The target is a ParE-like toxin domain-containing protein from Escherichia coli; the sequence may be one domain of a longer protein.
Target sequence: MNLTPELILPRHIPPARICARAREYLTAWAWGELRASCIQPHRRLVIRITPRWRLLSRDSGQRWHLMTHETYNTARRKK
The binder is a nanobody, a single antibody domain that reaches its target mainly through three loops, CDR1, CDR2 and CDR3.
Starting design: QVQLVESGGGLVQPGRSLRLSCAASGYISDDSIKAWYRQAPGKQRELVASISPFFPPRYADSVKGRFTISRDNGKNTVYLQMNSLKPEDTAVYYCNVDIGRYWGQGTQVTVSS

Folding the sequences together gives this model.
Amino acid sequence: MNLTPELILPRHIPPARICARAREYLTAWAWGELRASCIQPHRRLVIRITPRWRLLSRDSGQRWHLMTHETYNTARRKK
Amino acid sequence: QVQLVESGGGLVQPGRSLRLSCAASGYISDDSIKAWYRQAPGKQRELVASISPFFPPRYADSVKGRFTISRDNGKNTVYLQMNSLKPEDTAVYYCNVDIGRYWGQGTQVTVSS
């Protein structure tokens, strides 16, 4: 299940601190030390990095897109 | 383009040691996460060890106390010291850098009497 998460950065590179924290959180998730929120539809997982930054996976944690909260609200509605 | 080359695998008897190396060609950020995975025949790939500039190294329970991950940023290399090897450690070992982004081709480790 948590075989190998991949971090996918947005076109406009986030602040270095946010990228580093995303890597830390995905590493902890891969080790089973951090839980992701599960949202609908099936297989969508969310990790909240800060109030303004999210990691979203649409494939049960294989690929994780780093995005702003604003972008996340739009992206979560797409199927 | 970054290439990762693993080395140090081989056939050894139970109880022996091996040291795996993963050398990178090209730029790898010092902030990247480095990890070792392994895959035994017929099994899913599993995370064995990871090393980060932000956290102490982490290990799978099956290898704690026997395996040690380390890095040498000056040589752009990550290592896995494998002590007290068991037949259950038999697998292809893969180096991974930057959370799934760069992978080596793997090195075979076989532990058999």

Residues are numbered sequentially along each chain shown, not by an antibody scheme. Everything here, structures and outcomes alike, is computed: a structure prediction model does the judging, and no assay has tested these designs.

The site is mostly one face of a target helix, with nearby loop residues at its edges. In the starting design, the binder's CDR1 residue I33 rests on the target's R23. In CDR2, S50 hydrogen-bonds to W31, F54 and F55 lie against E24, and R58 forms a salt bridge with E33. In CDR3, D98 pairs with R23 while I99 touches P5, R23 and L26. Framework residues Y37 and W103 meet T4, and L47 meets A30 and W31. Each edit below is tried on the best design so far.

## D98Q

What happens if D98, in CDR3, keeps roughly its shape but gives up its charge to become Q? The edited design ranks worse, so D98 stays. The aspartate forms a salt bridge with the target's R23, and the model finds no reliable placement for the glutamine version. The likely reason is charge: Q is polar but neutral, so it cannot replace that ionic pairing.

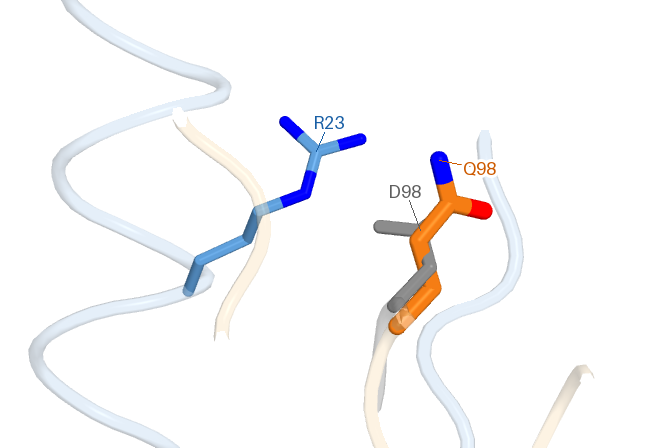
D98Q laid onto the earlier design's pose, near the target's R23; the old side chain is gray, the new one orange and the target blue. The close-ups each come from a single predicted structure, whose polar contacts are dashed; the text follows the consensus of the predictions, so the two can differ.

## S50N

Could S50, in CDR2, do its job with the larger amide side chain of N? This is a poorer predicted binder, and the serine is kept. S50 is small, touches the target's W31 and hydrogen-bonds to it. With N50 the interface is no longer modelled with confidence. Perhaps the extra bulk is hard to fit beside W31, though the contacts alone cannot confirm it.

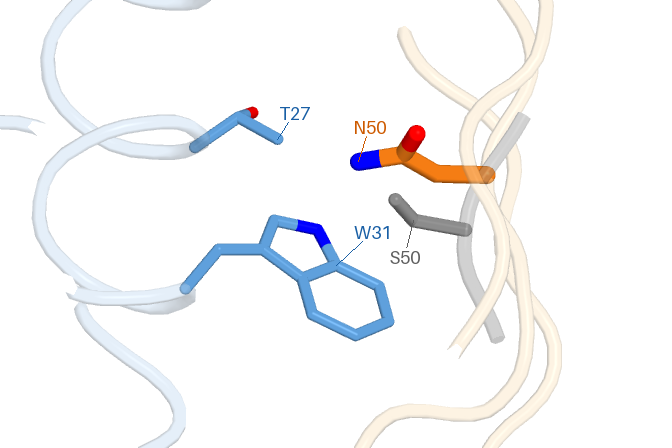
S50N, with the target's T27 and W31.

## I99L and G100N

Now two CDR3 neighbors change together: I99 to L, and G100, which has no side chain, to N. What might the pair do? Together they give a predicted gain, and both are carried forward. L99 still rests on the target's R23 and L26, though it gives up P5. N100 touches E6, and its side chain hydrogen-bonds to the backbone of L7. Elsewhere, I33 extends to E24 and T27, while D98 stays against R23 without its salt bridge. The new polar side chain plausibly helps by adding a hydrogen bond, but this trial cannot divide the credit.

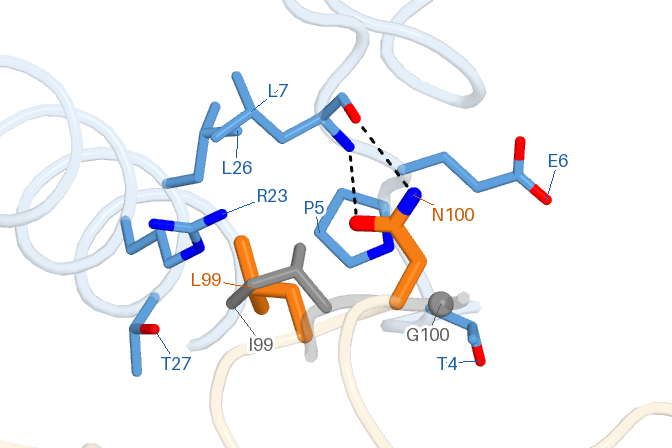
I99L and G100N, with the target's T4, P5, E6, L7, R23, L26 and T27.

## L99I

With N100 in place, does position 99 care whether it holds L or its isomer I? It does: the edit is predicted to destabilize the complex strongly, and L99 remains. Leucine lies against the target's R23 and L26, whereas the isoleucine version has no dependable pose. The two side chains are equally greasy, so the difference is probably one of shape. Alongside N100, at least, leucine is clearly favored.

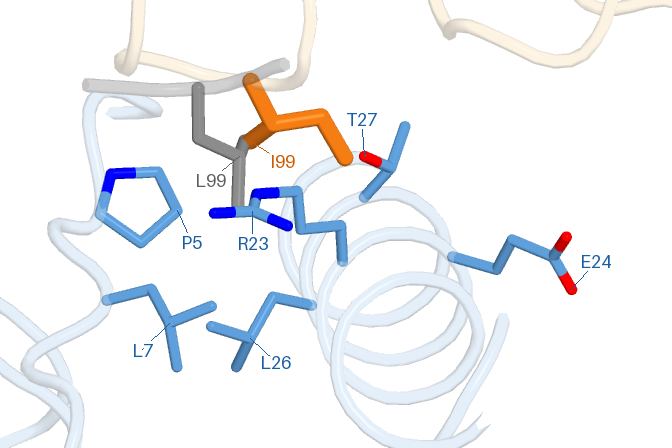
L99I laid onto the earlier design's pose, with the target's P5, L7, R23, E24, L26 and T27.

## I33F, Y59R and D98M

What if three positions move at once: I33 in CDR1 to the aromatic F, Y59 in CDR2 to the charged R, and D98 in CDR3 to the uncharged M? The design ranks far worse, and none of the edits is kept. Before the change, I33 touches the target's R23, E24 and T27, D98 lies against R23, and Y59 only skims W31. Afterwards the model commits to no interface. Losing a negative charge beside R23 may contribute, but the trial cannot say which edit does the damage.

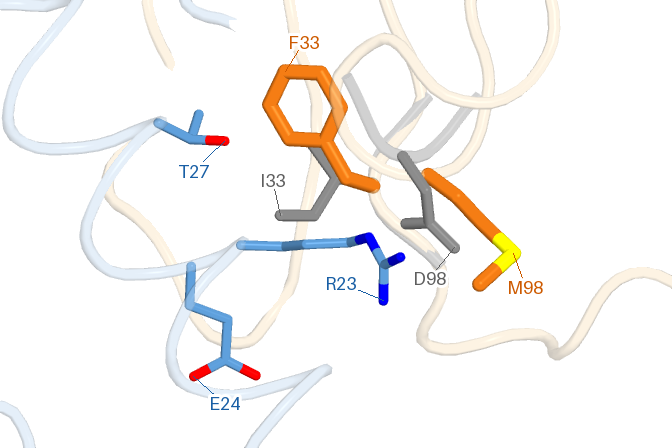
I33F and D98M laid onto the earlier design's pose, with the target's R23, E24 and T27.

## S50Y, R58Y and R101K

Can CDR2 take two tyrosines, S50Y and R58Y, while CDR3 swaps one positive residue for another, R101K? The result is a large predicted loss, and the best design so far is unchanged. S50 has its hydrogen bond to the target's W31, and R58 touches W31 and E33 and forms a salt bridge with E33. R101 sits near R23, which carries the same charge. No trustworthy pose replaces this arrangement. Tyrosine cannot supply arginine's positive charge, which may matter at 58, but the three edits are not separated.

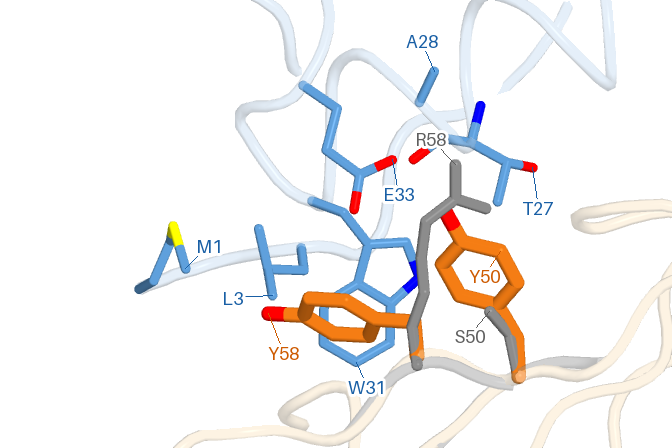
S50Y and R58Y laid onto the earlier design's pose, with the target's M1, L3, T27, A28, W31 and E33.

## F54L

F54, in CDR2, holds a large aromatic ring against the target's E24. Would the smaller, aliphatic L serve as well? It does better: the edited design is a better predicted binder, and L54 is carried forward. Yet the listed contact is the same before and after, with E24 alone. The smaller side chain may simply fit more easily, but the contacts do not show why the ranking improves.

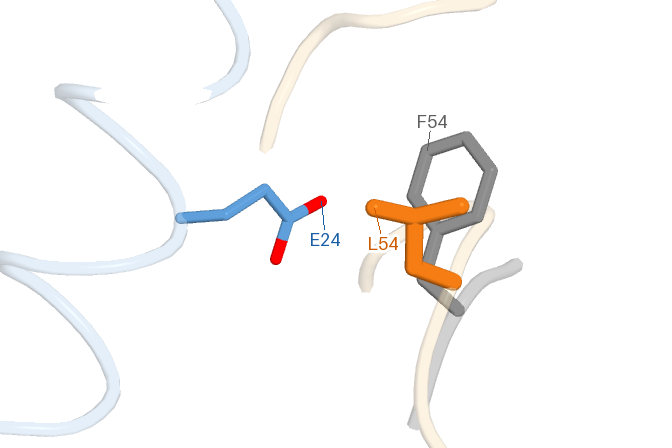
F54L, with the target's E24.

## F55Y and D98E

Next, F55 in CDR2 gains a hydroxyl as Y, and D98 in CDR3 grows slightly longer as E. Does the pair help? No, this design ranks worse, and F55 and D98 both stay. That is surprising from the contacts. Y55 still lies against the target's E24, E98 forms a salt bridge with R23 that D98 currently lacks, and the binder's Y37 gains a hydrogen bond to T4. Nothing listed explains the loss, which is a useful warning: an added salt bridge does not guarantee a better prediction.

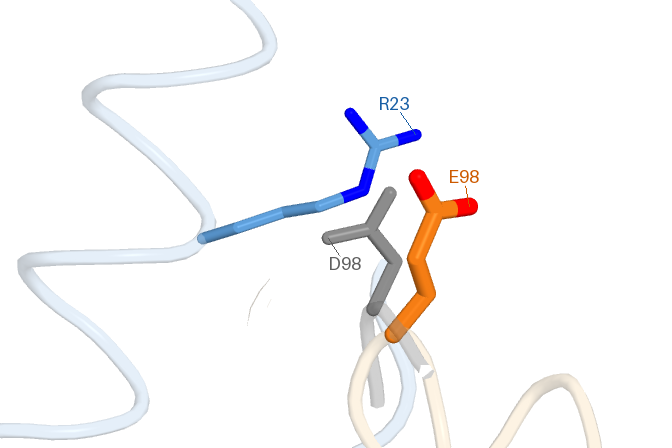
D98E, with the target's R23.

## S50T and S52D

Suppose two CDR2 serines change: S50 to T, which keeps the hydroxyl, and S52 to D, which brings a negative charge. How does the design fare? It is predicted to be much less stable, and both serines remain. T50 keeps the hydrogen bond to the target's W31 and even reaches T27. S52, however, has been hydrogen-bonding to E24, and D52 finds no lasting contact. Repulsion between D52 and the acidic E24 is a reasonable suspect, though S50T comes along with it.

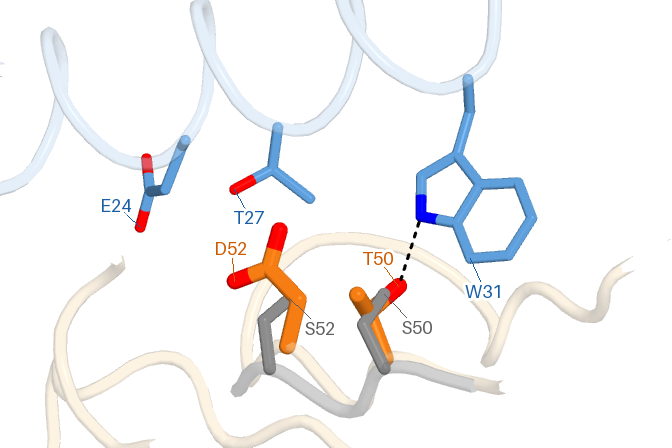
S50T and S52D, with the target's E24, T27 and W31.

## I33L

At position 33 in CDR1, does L do the work of I? Not according to the model: the edit is a predicted loss, and I33 stays. Isoleucine touches the target's R23, E24 and T27, while leucine keeps R23 and T27 but lets go of E24. Since the two are alike in size and greasiness, the difference probably comes from where the side chain branches.

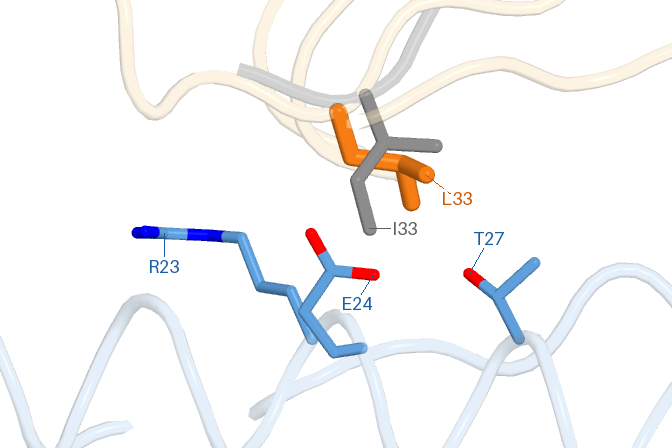
I33L, with the target's R23, E24 and T27.

## F55H

What if F55 in CDR2 trades its greasy ring for the polar ring of H? The complex is predicted to be stabilized, so H55 joins the best design so far. The residue's own contact actually weakens, from resting on the target's E24 to skimming E24 and E33. The gains lie elsewhere: Y37 hydrogen-bonds to T4, L54 reaches A20 and R58 reaches A28, although I33 loses E24. A polar side chain may suit these acidic surroundings better than phenylalanine does.

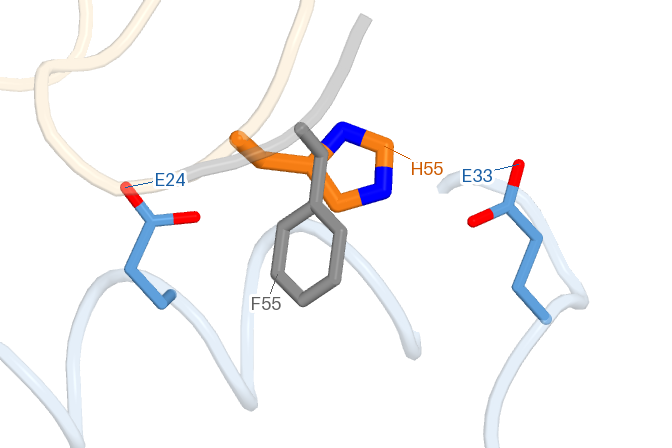
F55H, with the target's E24 and E33.

## D31I and H55E

CDR1 now offers D31, whose acidic side chain just grazes the target's R23. What if it becomes the greasy I while H55 in CDR2 becomes the acidic E? The pair ranks far worse, and D31 and H55 are retained. I31 does find A20, but E55 lies against E24, another acid. Like charges side by side, with no positive partner for E55, are a probable cost. The loss still belongs to the pair.

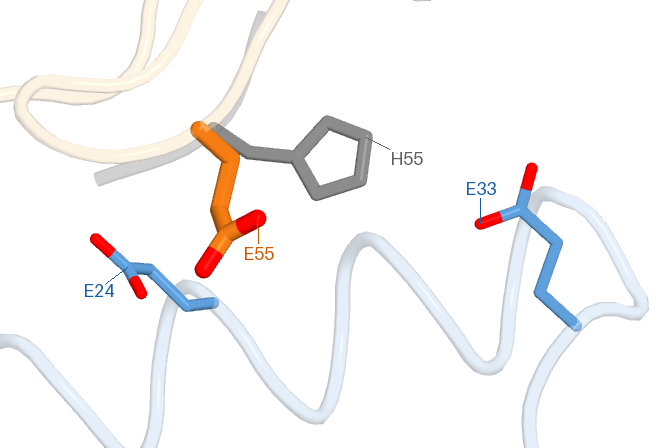
H55E, with the target's E24 and E33.

## D31I

Does D31I fare differently alone, with H55 left in place? It is still a much poorer predicted binder, and D31 stays. I31 again rests on the target's A20, and I33 regains E24 while N100 hydrogen-bonds to the backbone of L7. Against that, L54 drops A20, R58 drops A28, and D98 loses its salt bridge with R23. A greasy residue at 31 seems to cost its neighbors more than it returns in this setting.

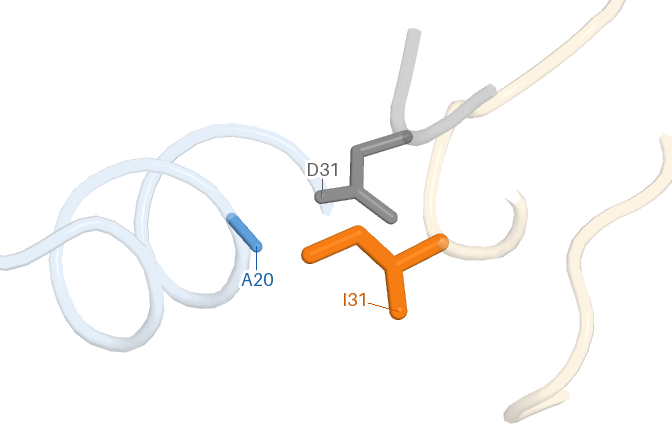
D31I, with the target's A20.

## D31I, S52G and H55E

What if D31I and H55E return together, this time with S52 in CDR2 pared down to G? This combination ranks better than the best design so far, and all three edits are carried forward. I31 now rests on the target's C19, A20 and R23. E55 forms a salt bridge with R21, touches E24 and makes a backbone hydrogen bond to it. G52 gives up the serine's hydrogen bond to E24, while P53 gains contact with E24 and A60 with W31.

Only S52G separates this design from the earlier I31 and E55 pair, so glycine makes the difference in that setting. Its small size probably leaves room for the neighboring residues to settle.

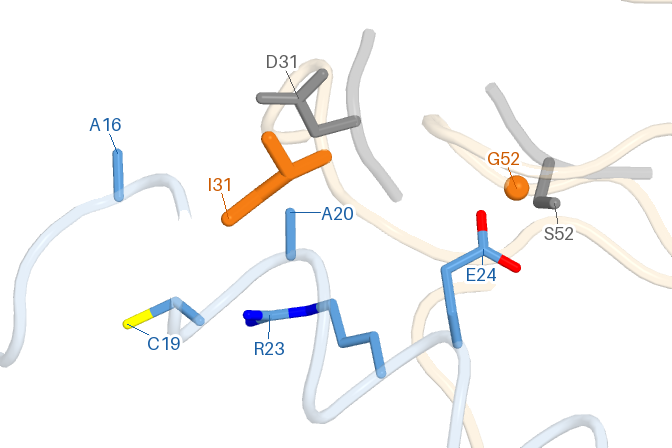
D31I and S52G, with the target's A16, C19, A20, R23 and E24.

## L54I

L54 now touches the target's A20, R21 and E24 and makes a backbone hydrogen bond to E24. Does switching it to I matter? Hardly: the design ranks about the same, so L54 is kept. I54 has the same listed contacts, including the hydrogen bond, which does not depend on the side chain. Two greasy side chains of equal size seem interchangeable here.

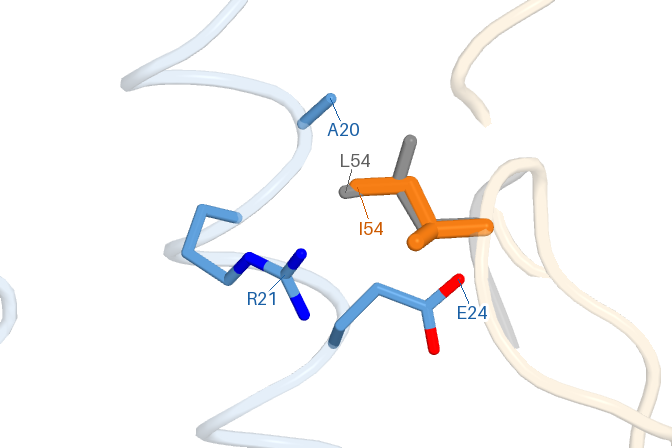
L54I, with the target's A20, R21 and E24.

## R58L, Y59V and L99Y

Can CDR2 give up R58 for L and Y59 for V while L99 in CDR3 becomes the bulkier Y? The three together bring a large predicted loss, and all are dropped. R58 forms salt bridges with the target's E24 and E33 and touches A28 and W31. L99 rests on P5, R23 and L26, and Y59 merely brushes W31. The edited design has no settled pose. Leucine cannot pair with acids as arginine does, a likely part of the problem, but the edits are not tested apart.

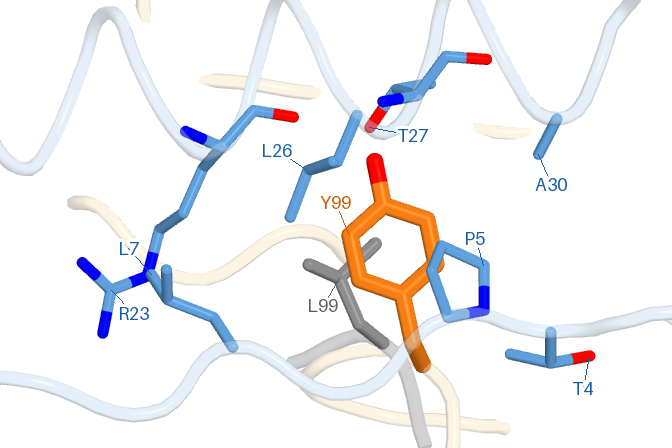
L99Y laid onto the earlier design's pose, with the target's T4, P5, L7, R23, L26, T27 and A30.

## I33L, with I31 beside it

CDR1 has changed since L was tried at position 33. Does I33L look different next to I31? The edit is predicted to destabilize the complex strongly, and I33 is kept. L33 itself still touches the target's R23 and T27, just as isoleucine does. Its neighbors shift instead: I31 loses C19 and R23, and L54 loses A20, while D98 gains contact with R23. The altered side-chain shape may disturb the residues around it.

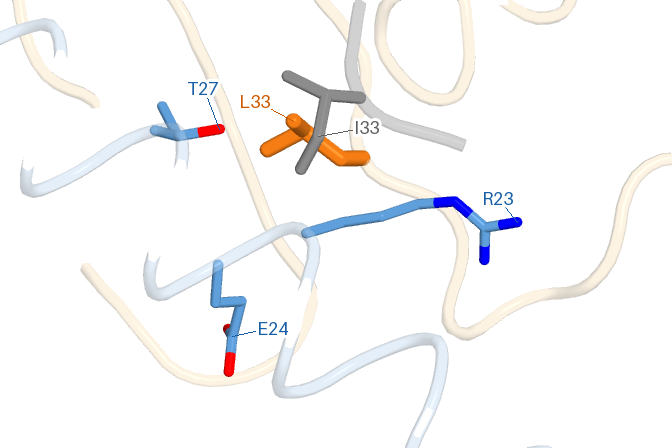
I33L, with the target's R23, E24 and T27.

## G52E

Finally, can G52 in CDR2 carry a long, acidic E? The design ranks far worse, and G52 stays. E52 only skims the target's E24, much as glycine does. I33 regains E24, D98 touches R23 and N100 hydrogen-bonds to the backbone of L7, but I31 loses C19, A20 and R23 altogether. Placing another negative charge near E24 is a likely penalty.

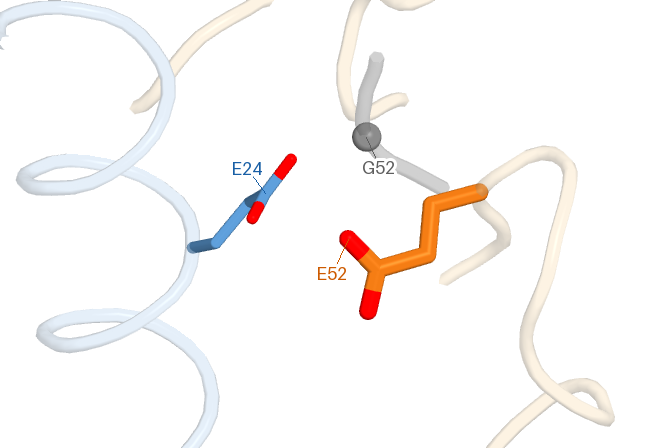
G52E, with the target's E24.

## The best design overall

The best design is the one carrying D31I, S52G, F54L, F55E, I99L and G100N relative to the start. It ranks far better than the starting design, and its interface is modelled with confidence.
Final design: QVQLVESGGGLVQPGRSLRLSCAASGYISDISIKAWYRQAPGKQRELVASIGPLEPPRYADSVKGRFTISRDNGKNTVYLQMNSLKPEDTAVYYCNVDLNRYWGQGTQVTVSS

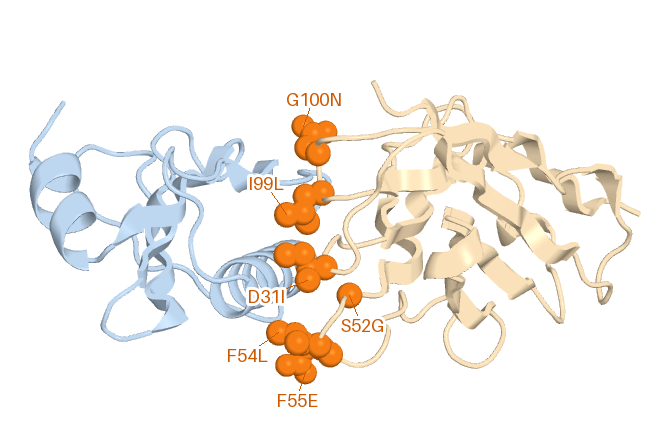
The whole final complex, with the target pale blue, the binder pale orange, and the side chains that differ from the start shown as orange spheres.

## What this target wants from a binder

The predictions favor a binder that matches greasy side chains to the helix face and charges to its charged residues. In CDR1, isoleucine at 33 is preferred to leucine in both settings tried. Isoleucine at 31 pays off only alongside G52 and E55, and is costly with S52 in place.

In CDR2, keep serine at 50, beside the target's W31; asparagine alone is worse, and larger replacements fail only in company. Position 52 favors a small, neutral residue, and acids there do badly. Leucine at 54 beats phenylalanine and matches isoleucine. At 55, histidine improves on phenylalanine, while glutamate suits the design that also has I31 and G52, where it pairs with the target's R21. Arginine at 58 is worth keeping for its pairing with E24 and E33, though its replacements were never tested alone.

In CDR3, aspartate at 98 answers the target's R23, and neutral glutamine is worse. Leucine at 99 is strongly preferred to isoleucine once N100 is present. Asparagine at 100 arrives with L99, so its own share is unknown. The framework residues Y37, L47 and W103 support the edges at T4 and W31 and are never varied.

Above all, avoid acids that face E24 without a positive partner, avoid removing charges that pair with the target, and judge neighboring residues together, because the same edit can fail in one setting and succeed in another.